Interviewer: A lysine on a strand of the target offers a binder both its backbone and its charged side chain. The target is the ATP synthase CF1 epsilon subunit from Nitzschia, and the design is a 92-residue minibinder.

Target sequence: MNINIYTAEKKTKTFNKIQKSILIKNNYNSLTIQNQHIPIVIKFLTINLFFESEENILKKNEFIEINNGFLFKSENEINFYCTNFEKKTEIYEEKK

Starting binder: PSIFELAKKNWGRWLKLIAKRGLKKGIKEVVVMAIPSSPEENVLFDWVRIKIDGDRARVFAKFKNGEVREISAKEAAELLSEYLEPIDKVFQ

Modelled complex:
Amino acid sequence: MNINIYTAEKKTKTFNKIQKSILIKNNYNSLTIQNQHIPIVIKFLTINLFFESEENILKKNEFIEINNGFLFKSENEINFYCTNFEKKTEIYEEKK
Amino acid sequence: PSIFELAKKNWGRWLKLIAKRGLKKGIKEVVVMAIPSSPEENVLFDWVRIKIDGDRARVFAKFKNGEVREISAKEAAELLSEYLEPIDKVFQ
């Protein structure tokens, strides 16, 4: 499964060969979407996206913050449409 | 015309358009959800499912009160008003 992230400026980011599932969460909710899940549309204000791929694109405690958008999952792709996104690291990385 | 334009008129036509486009794309069902940003944020439904059966789309909702039922094209357009653009992209 591949992830595509689109913004209004036509900025895109693609991540290939996502393993098993993705995790999206905010401060109050968490949802795991498996690669074989039926088509789904989700609307959100801000979510943090976590995934594992064969290419090891995200390191430990790295995630992608995605703002003001929605996602659509098809069979082989999950597309995010948003105002902006940014790769971030959890602030606890230096101290457990 | 777009699903968005048809839904604004609350016509059964937007469900027929969804069914036509869904058949072309091999889509038989789409689930619509929201992820609340706070505990106080109330979304009107737990989920809405758009099921394509032949040349028609049927819409089912699980409301926050637990009720599960089929809803009309007009009720679906009203309930999904903030989701029409994403839905249009699904069925483009």
């Amino acid at each position: 499964m591949n992830i595509n992230i689109y913004t209004a400026e036509k900025k895109t980011k693609t991540f290939n060969k996502i393993q098993k599932s993705i995790l999206i969460k905010n401060n109050y909710n968490s949802l795991t979407i498996q690669n074989q899940h039926i088509p789904i549309v989700i609307k959100f204000l801000t979510i943090n996206l976590f995934f594992e791929s064969e290419e090891n694109i995200l390191k430990k405690n790295e995630f992608i913050e995605i703002n003001n958008g929605f996602l659509f999952k098809s069979e082989n792709e999950i597309n995010f449409y948003c105002t902006n996104f940014e790769k971030k690291t959890e602030i606890y990385e230096e101290k457990k | 015309p777009s699903i968005f334009e048809l839904a604004k008129k609350n016509w059964g036509r937007w469900l027929k358009l969804i069914a036509k486009r869904g058949l072309k794309k091999g889509i038989k069902e789409v689930v619509v959800m929201a992820i609340p940003s706070s505990p106080e944020e109330n979304v009107l439904f737990d989920w809405v499912r758009i099921k394509i059966d032949g040349d028609r789309a049927r819409v089912f909702a699980k409301f926050k009160n637990g009720e599960v039922r089929e809803i009309s094209a007009k009720e679906a357009a009203e309930l999904l008003s903030e989701y029409l653009e994403p839905i249009d992209k699904v069925f483009q």

How do they meet?

Designer: All structures and binding changes here are computed predictions, not measurements. The binder's first strand pairs with the target's backbone from P39 to that lysine, K43. The following loop lies near target I24 to N29, and the third helix rests on target K43, F70 and F72.

Interviewer: What happens to predicted affinity with I35->F in that binder loop?

Designer: Predicted affinity rises. Isoleucine touches target I24, N29 and I42. Phenylalanine keeps those and reaches K25, N26, S30, L31 and I47. The ring probably fills the pocket more completely, outweighing lost backbone hydrogen bonds to target K43. This design becomes the current lead.

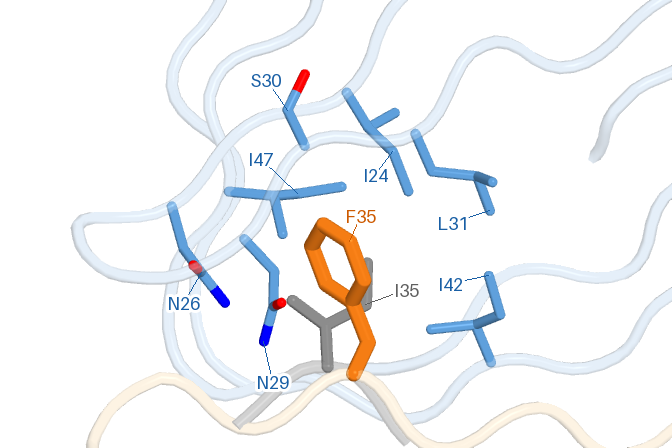
I35->F beside target I24, N29, L31 and I42, with the old side chain gray, the new one orange and target residues blue. In every panel, a dashed line is a polar contact in that particular model; some don't hold up in repeat predictions, and the text doesn't count them.

Interviewer: Is I27->T expected to bind the target less well?

Designer: Yes, the model predicts weaker binding. Neither residue makes steady target contact from this loop position. Binder M33 loses target L31 while the third helix gains contacts, so the effect may be indirect.

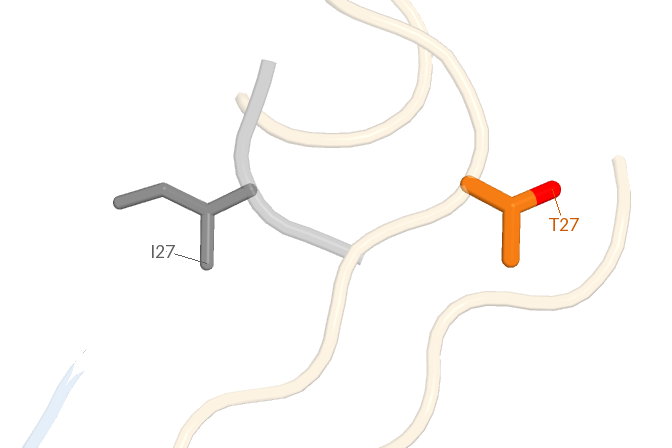
I27->T, with the old binder laid onto the new pose and no target residue close enough to draw.

Interviewer: Is the F35->L design predicted to be a poorer binder than the current lead?

Designer: Yes, a far poorer one in the prediction. Leucine keeps target I24 and N29 and restores a backbone bond to K43, but gives up L31, I42 and I47, and the pose shifts. Hydrophobicity alone seems insufficient here.

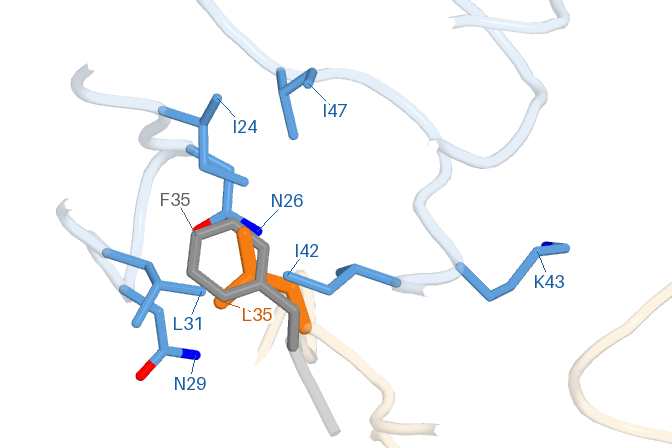
F35->L among target I24, N29, L31, I42 and I47.

Interviewer: What does K89->R, in the third helix, do to computed affinity?

Designer: Computed affinity falls. Lysine lies against target F70 and Y81, whereas arginine finds no steady contact. The charge is unchanged, so the fit against those rings may be what matters.

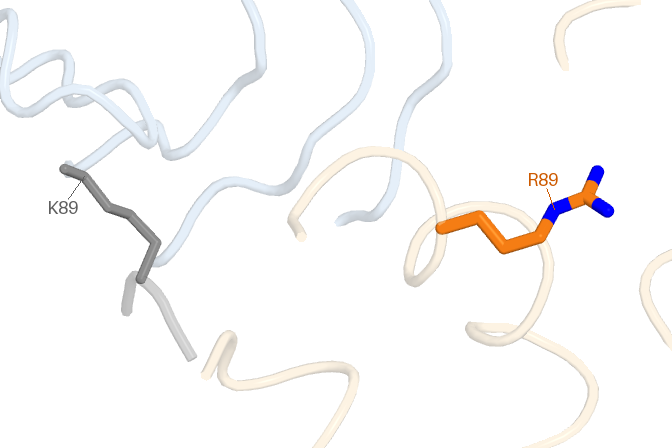
K89->R, with the old binder laid onto the new pose and no target residue within drawing range.

Interviewer: Would you expect V31->L to bind less well?

Designer: No, better binding is expected. This binder strand position keeps its backbone bonds to target P39 and V41. Valine touches target I38 in the current lead, and leucine reaches I40 too, plausibly adding hydrophobic cover beside the paired strands. The substitution is carried forward.

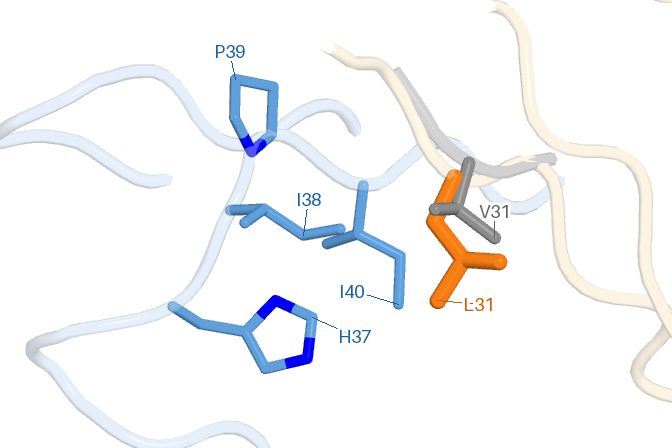
V31->L beside target I38, P39 and I40.

Interviewer: Is A34->T, further along that strand, modelled as a poorer binder?

Designer: Yes, it is predicted to be much poorer. Neither residue contacts the target steadily, yet the pose shifts and the third helix loses contacts with target F70 and F72. Local contacts don't explain that movement.

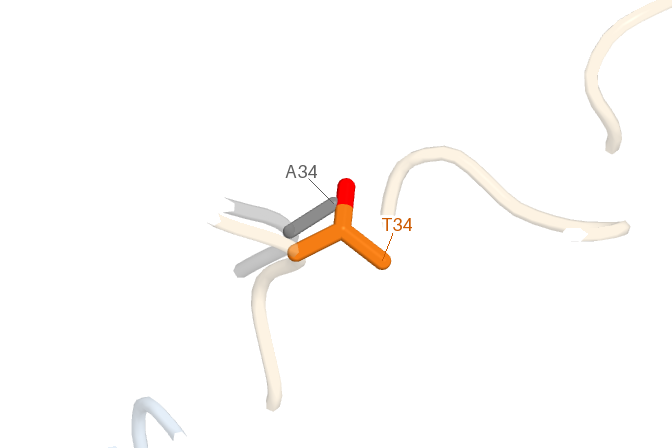
A34->T, with no target residue near enough to draw.

Interviewer: What happens with V32->A/F35->D/P39->A?

Designer: Predicted affinity falls sharply, and the model cannot place the binder reliably. In the current lead, V32 grazes target V41, F35 fills the pocket and binder P39 rests on target Y28. Burying an aspartate among isoleucines could be costly, but the substitutions cannot be judged separately.

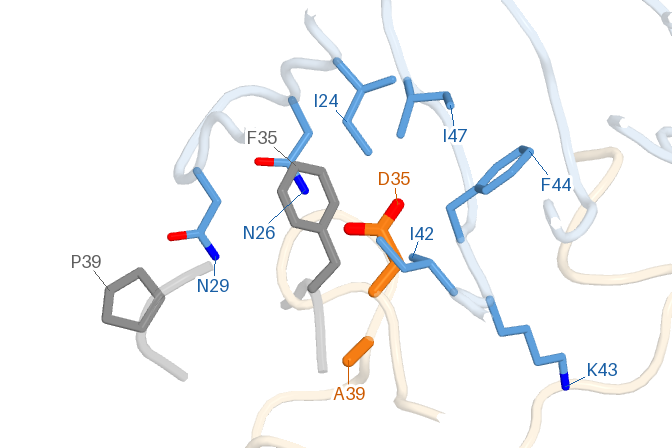
F35->D and P39->A laid onto the earlier pose, near target I24, N29, I42 and I47.

Interviewer: Is F35->Y expected to bind less well than the current lead?

Designer: Yes, far weaker binding is predicted. Tyrosine keeps much of phenylalanine's packing and hydrogen bonds to the backbone of target I24 and N29. But the pose shifts, and third-helix contacts with target F70 and F72 are lost. Accommodating the hydroxyl may displace the binder.

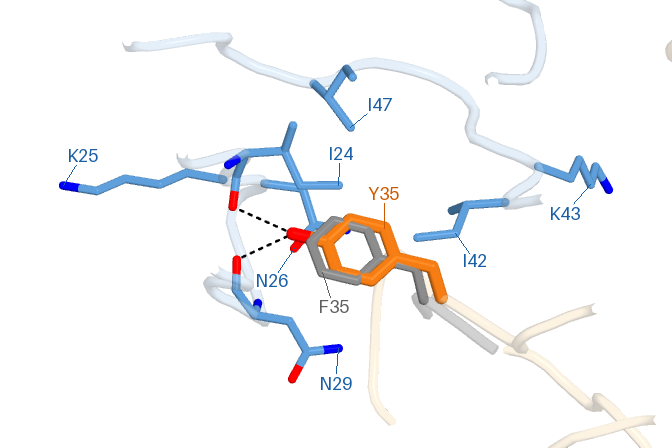
F35->Y among target I24, N26, N29, I42 and I47.

Interviewer: Is M33->E/P36->D/K89->I predicted to be a poorer binder?

Designer: Yes, much poorer by prediction, with no dependable docking. Binder M33 ordinarily sits against target L31, I40 and I42, P36 against Y28, and K89 against F70 and Y81. Glutamate looks ill suited to methionine's oily surroundings, though any of these changes could contribute.

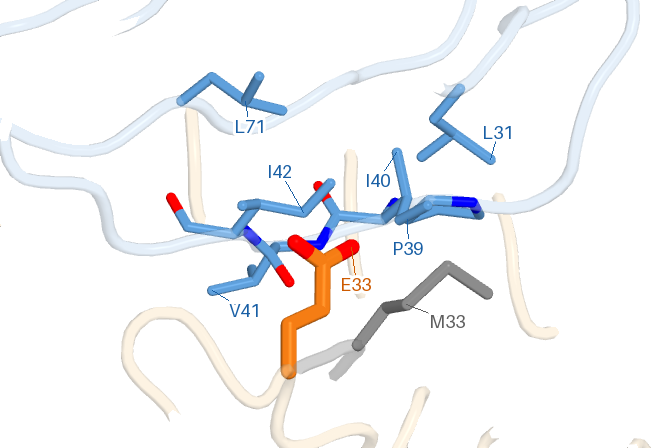
M33->E laid onto the earlier pose, near target L31, I40 and I42.

Interviewer: What does A34->T/F35->H/L84->V do to modelled affinity?

Designer: Modelled affinity rises, and this becomes the current lead. Histidine covers less of the pocket than phenylalanine but keeps target I24, N29, S30 and I47, and hydrogen bonds to N29's backbone. Binder positions 33 and 35 both regain backbone bonds to target K43, though binder L31 loses target I38. T34 only brushes target I42 and K43, and position 84 still has no steady contact.

A compact polar ring may suit this partly polar pocket, but no single substitution can take the credit. A34->T alone is predicted to be very harmful, so context evidently matters.

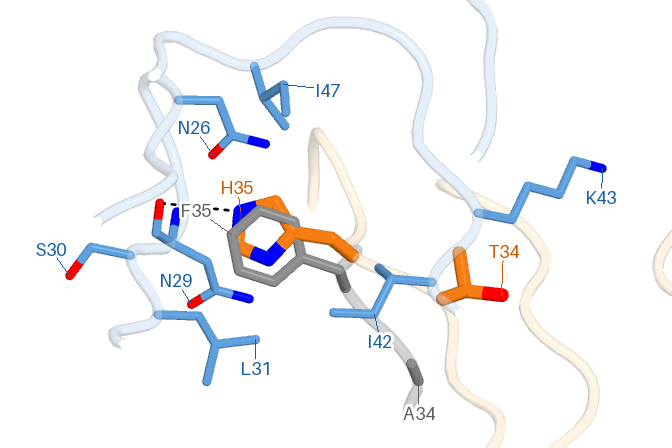
F35->H and A34->T near target N29, S30, I42, K43 and I47.

Interviewer: Would you expect E41->Y to bind less well?

Designer: Yes, much weaker binding is predicted. The loop glutamate lies against target L45, while tyrosine has no steady partner. Binder H35 also loses its bond to target N29, and P36 leaves target Y28, suggesting that the whole loop is disturbed.

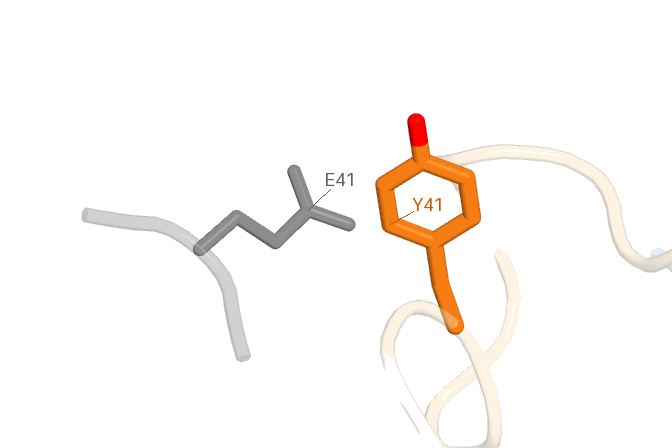
E41->Y, with the old binder laid onto the new pose and no target residue close enough to show.

Interviewer: Is E82->K a poorer binder in the prediction?

Designer: Yes, it is modelled as poorer. This third-helix glutamate forms a salt bridge with target K43, whereas lysine only skims target K43 and F70. Replacing an attraction with like charges is the likely cost.

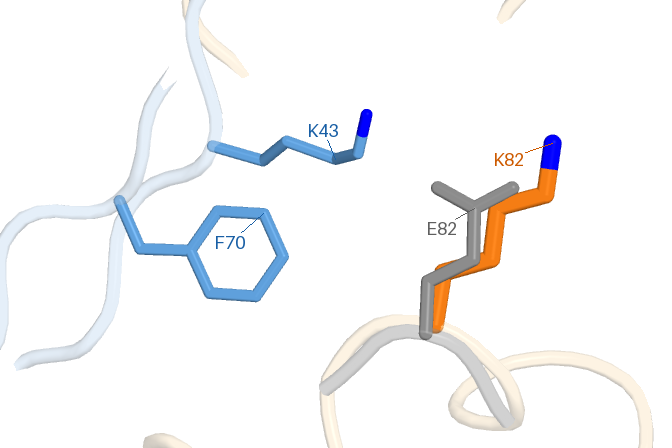
E82->K beside target K43 and F70.

Interviewer: What happens to computed affinity with I27->L?

Designer: Predicted affinity drops steeply. Both residues scarcely touch target P39, and the only contact lost is between binder E41 and target L45. That does not account for so large an effect.

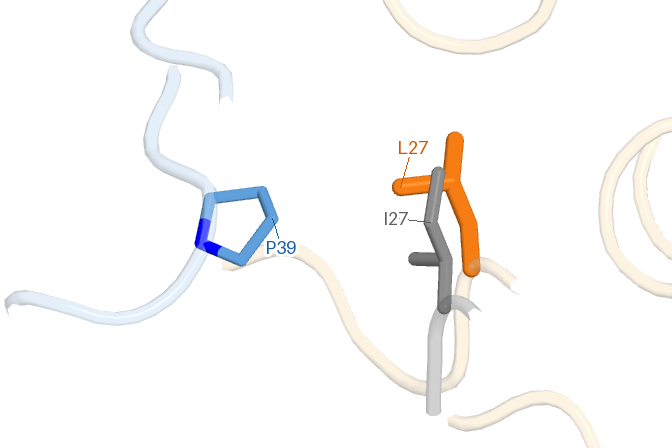
I27->L near target P39.

Interviewer: Is S37->Y expected to bind the target less well?

Designer: Yes, the model predicts far weaker binding. The loop serine lightly touches target N26, Y28, L45 and T46. Tyrosine settles against target N29, while binder H35 loses N29 and S30. The large ring seems to compete with histidine for that surface.

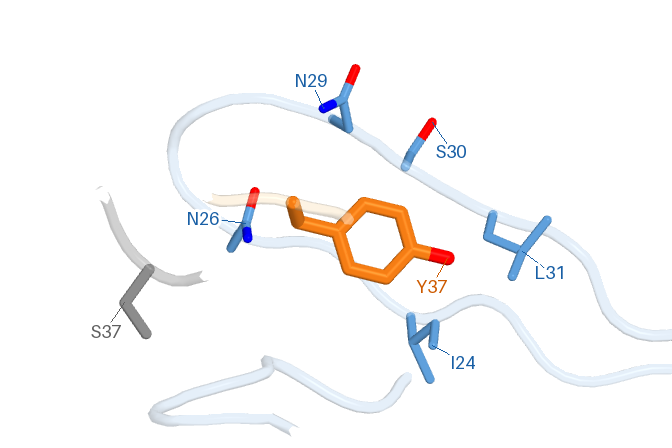
S37->Y, with the old binder laid onto the new pose, near target N26, N29 and S30.

Interviewer: Is L31->P/H35->L/S38->L modelled as a poorer binder?

Designer: Yes, far poorer in the prediction, and the pose shifts. Proline has no backbone NH, consistent with binder position 31 losing its bond to target P39. L35 lacks histidine's bond to target N29 and its contacts with S30 and I47. Position 38 only grazes target Y28 either way. Strand pairing and pocket filling may both suffer, but their shares are unknown.

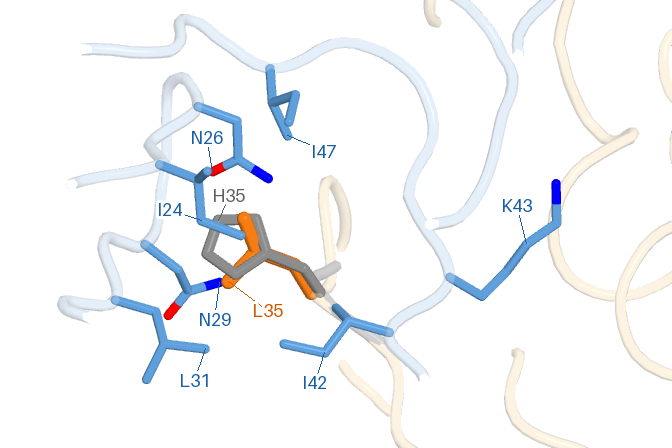
H35->L among target I24, N26, N29, K43 and I47.

Interviewer: What does P36->V/S37->I/S38->F do to predicted affinity?

Designer: Computed affinity falls a long way. V36 lacks proline's backbone bond to target N26 and its contact with Y28, and I37 touches the target only lightly. F38 gains target Y28 and L45, but binder P39 and E41 lose those same partners, and H35 loses its bond to target N29. Together, the bulkier residues appear to displace useful contacts.

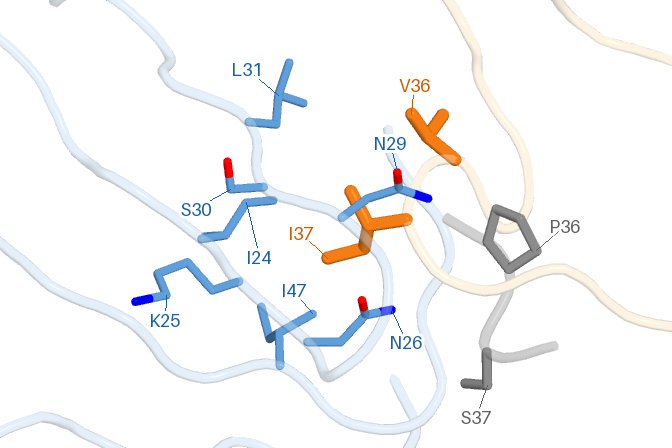
P36->V and S37->I, with the old binder laid onto the new pose, near target I24, N26 and N29.

Interviewer: Would you expect E29->V/P86->A/K89->R to bind less well?

Designer: No, comparable binding is expected, so the current lead stays. V29 loosens the contact with target I38, A86 keeps proline's contacts with target V41, F70 and F72, and R89 holds target F72 but loses Y81. These edges seem somewhat tolerant, although the substitutions could offset one another.

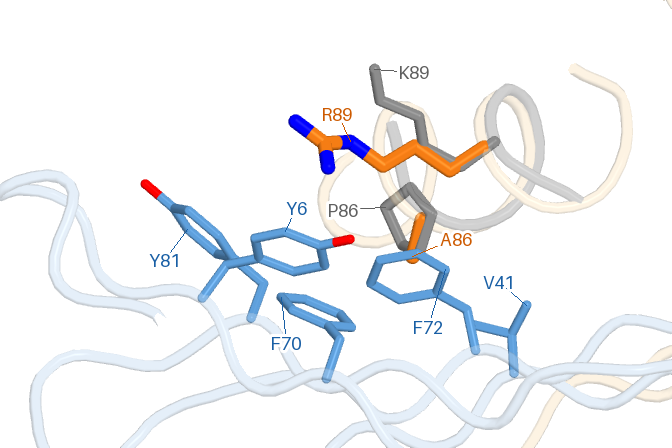
P86->A and K89->R near target V41, F70, F72 and Y81.

Interviewer: Which design is best overall?

Designer: The one carrying V31->L/A34->T/I35->H/L84->V relative to the start. It is predicted to bind far better than the starting binder, with a confidently modelled interface.

Final binder: PSIFELAKKNWGRWLKLIAKRGLKKGIKEVLVMTHPSSPEENVLFDWVRIKIDGDRARVFAKFKNGEVREISAKEAAELLSEYVEPIDKVFQ

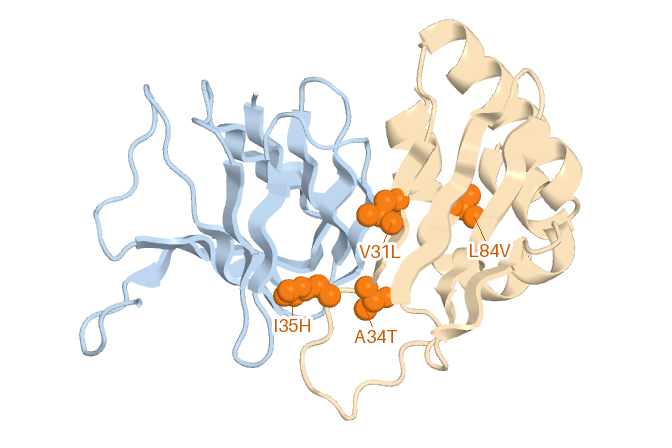
The whole final complex, with the target pale blue, the binder pale orange and side chains that differ from the start as orange spheres.

Interviewer: What does this target want from a binder?

Designer: The predictions favor a strand paired with target P39, V41 and K43, with hydrophobic binder L31 and M33 covering target I40. At binder position 35 they favor a ring in the pocket by target I24, N29 and I47: phenylalanine, or histidine alongside T34 and V84. Leucine and tyrosine fare badly there in place of phenylalanine.

In the binder's loop, they favor keeping P36 and P39 against target Y28, a small serine at 37, and E41 against target L45. In the helix, they favor an acid at 82 facing target K43, a compact residue at 86 against target F70 and F72, and lysine at 89 reaching target Y81.

They disfavor added bulk in that loop, a positive charge facing target K43, and replacing binder I27 with threonine or leucine, despite its slight contact. Proline in the paired strand and acids at binder positions 33 or 35 also look risky, though that evidence comes only from combined substitutions.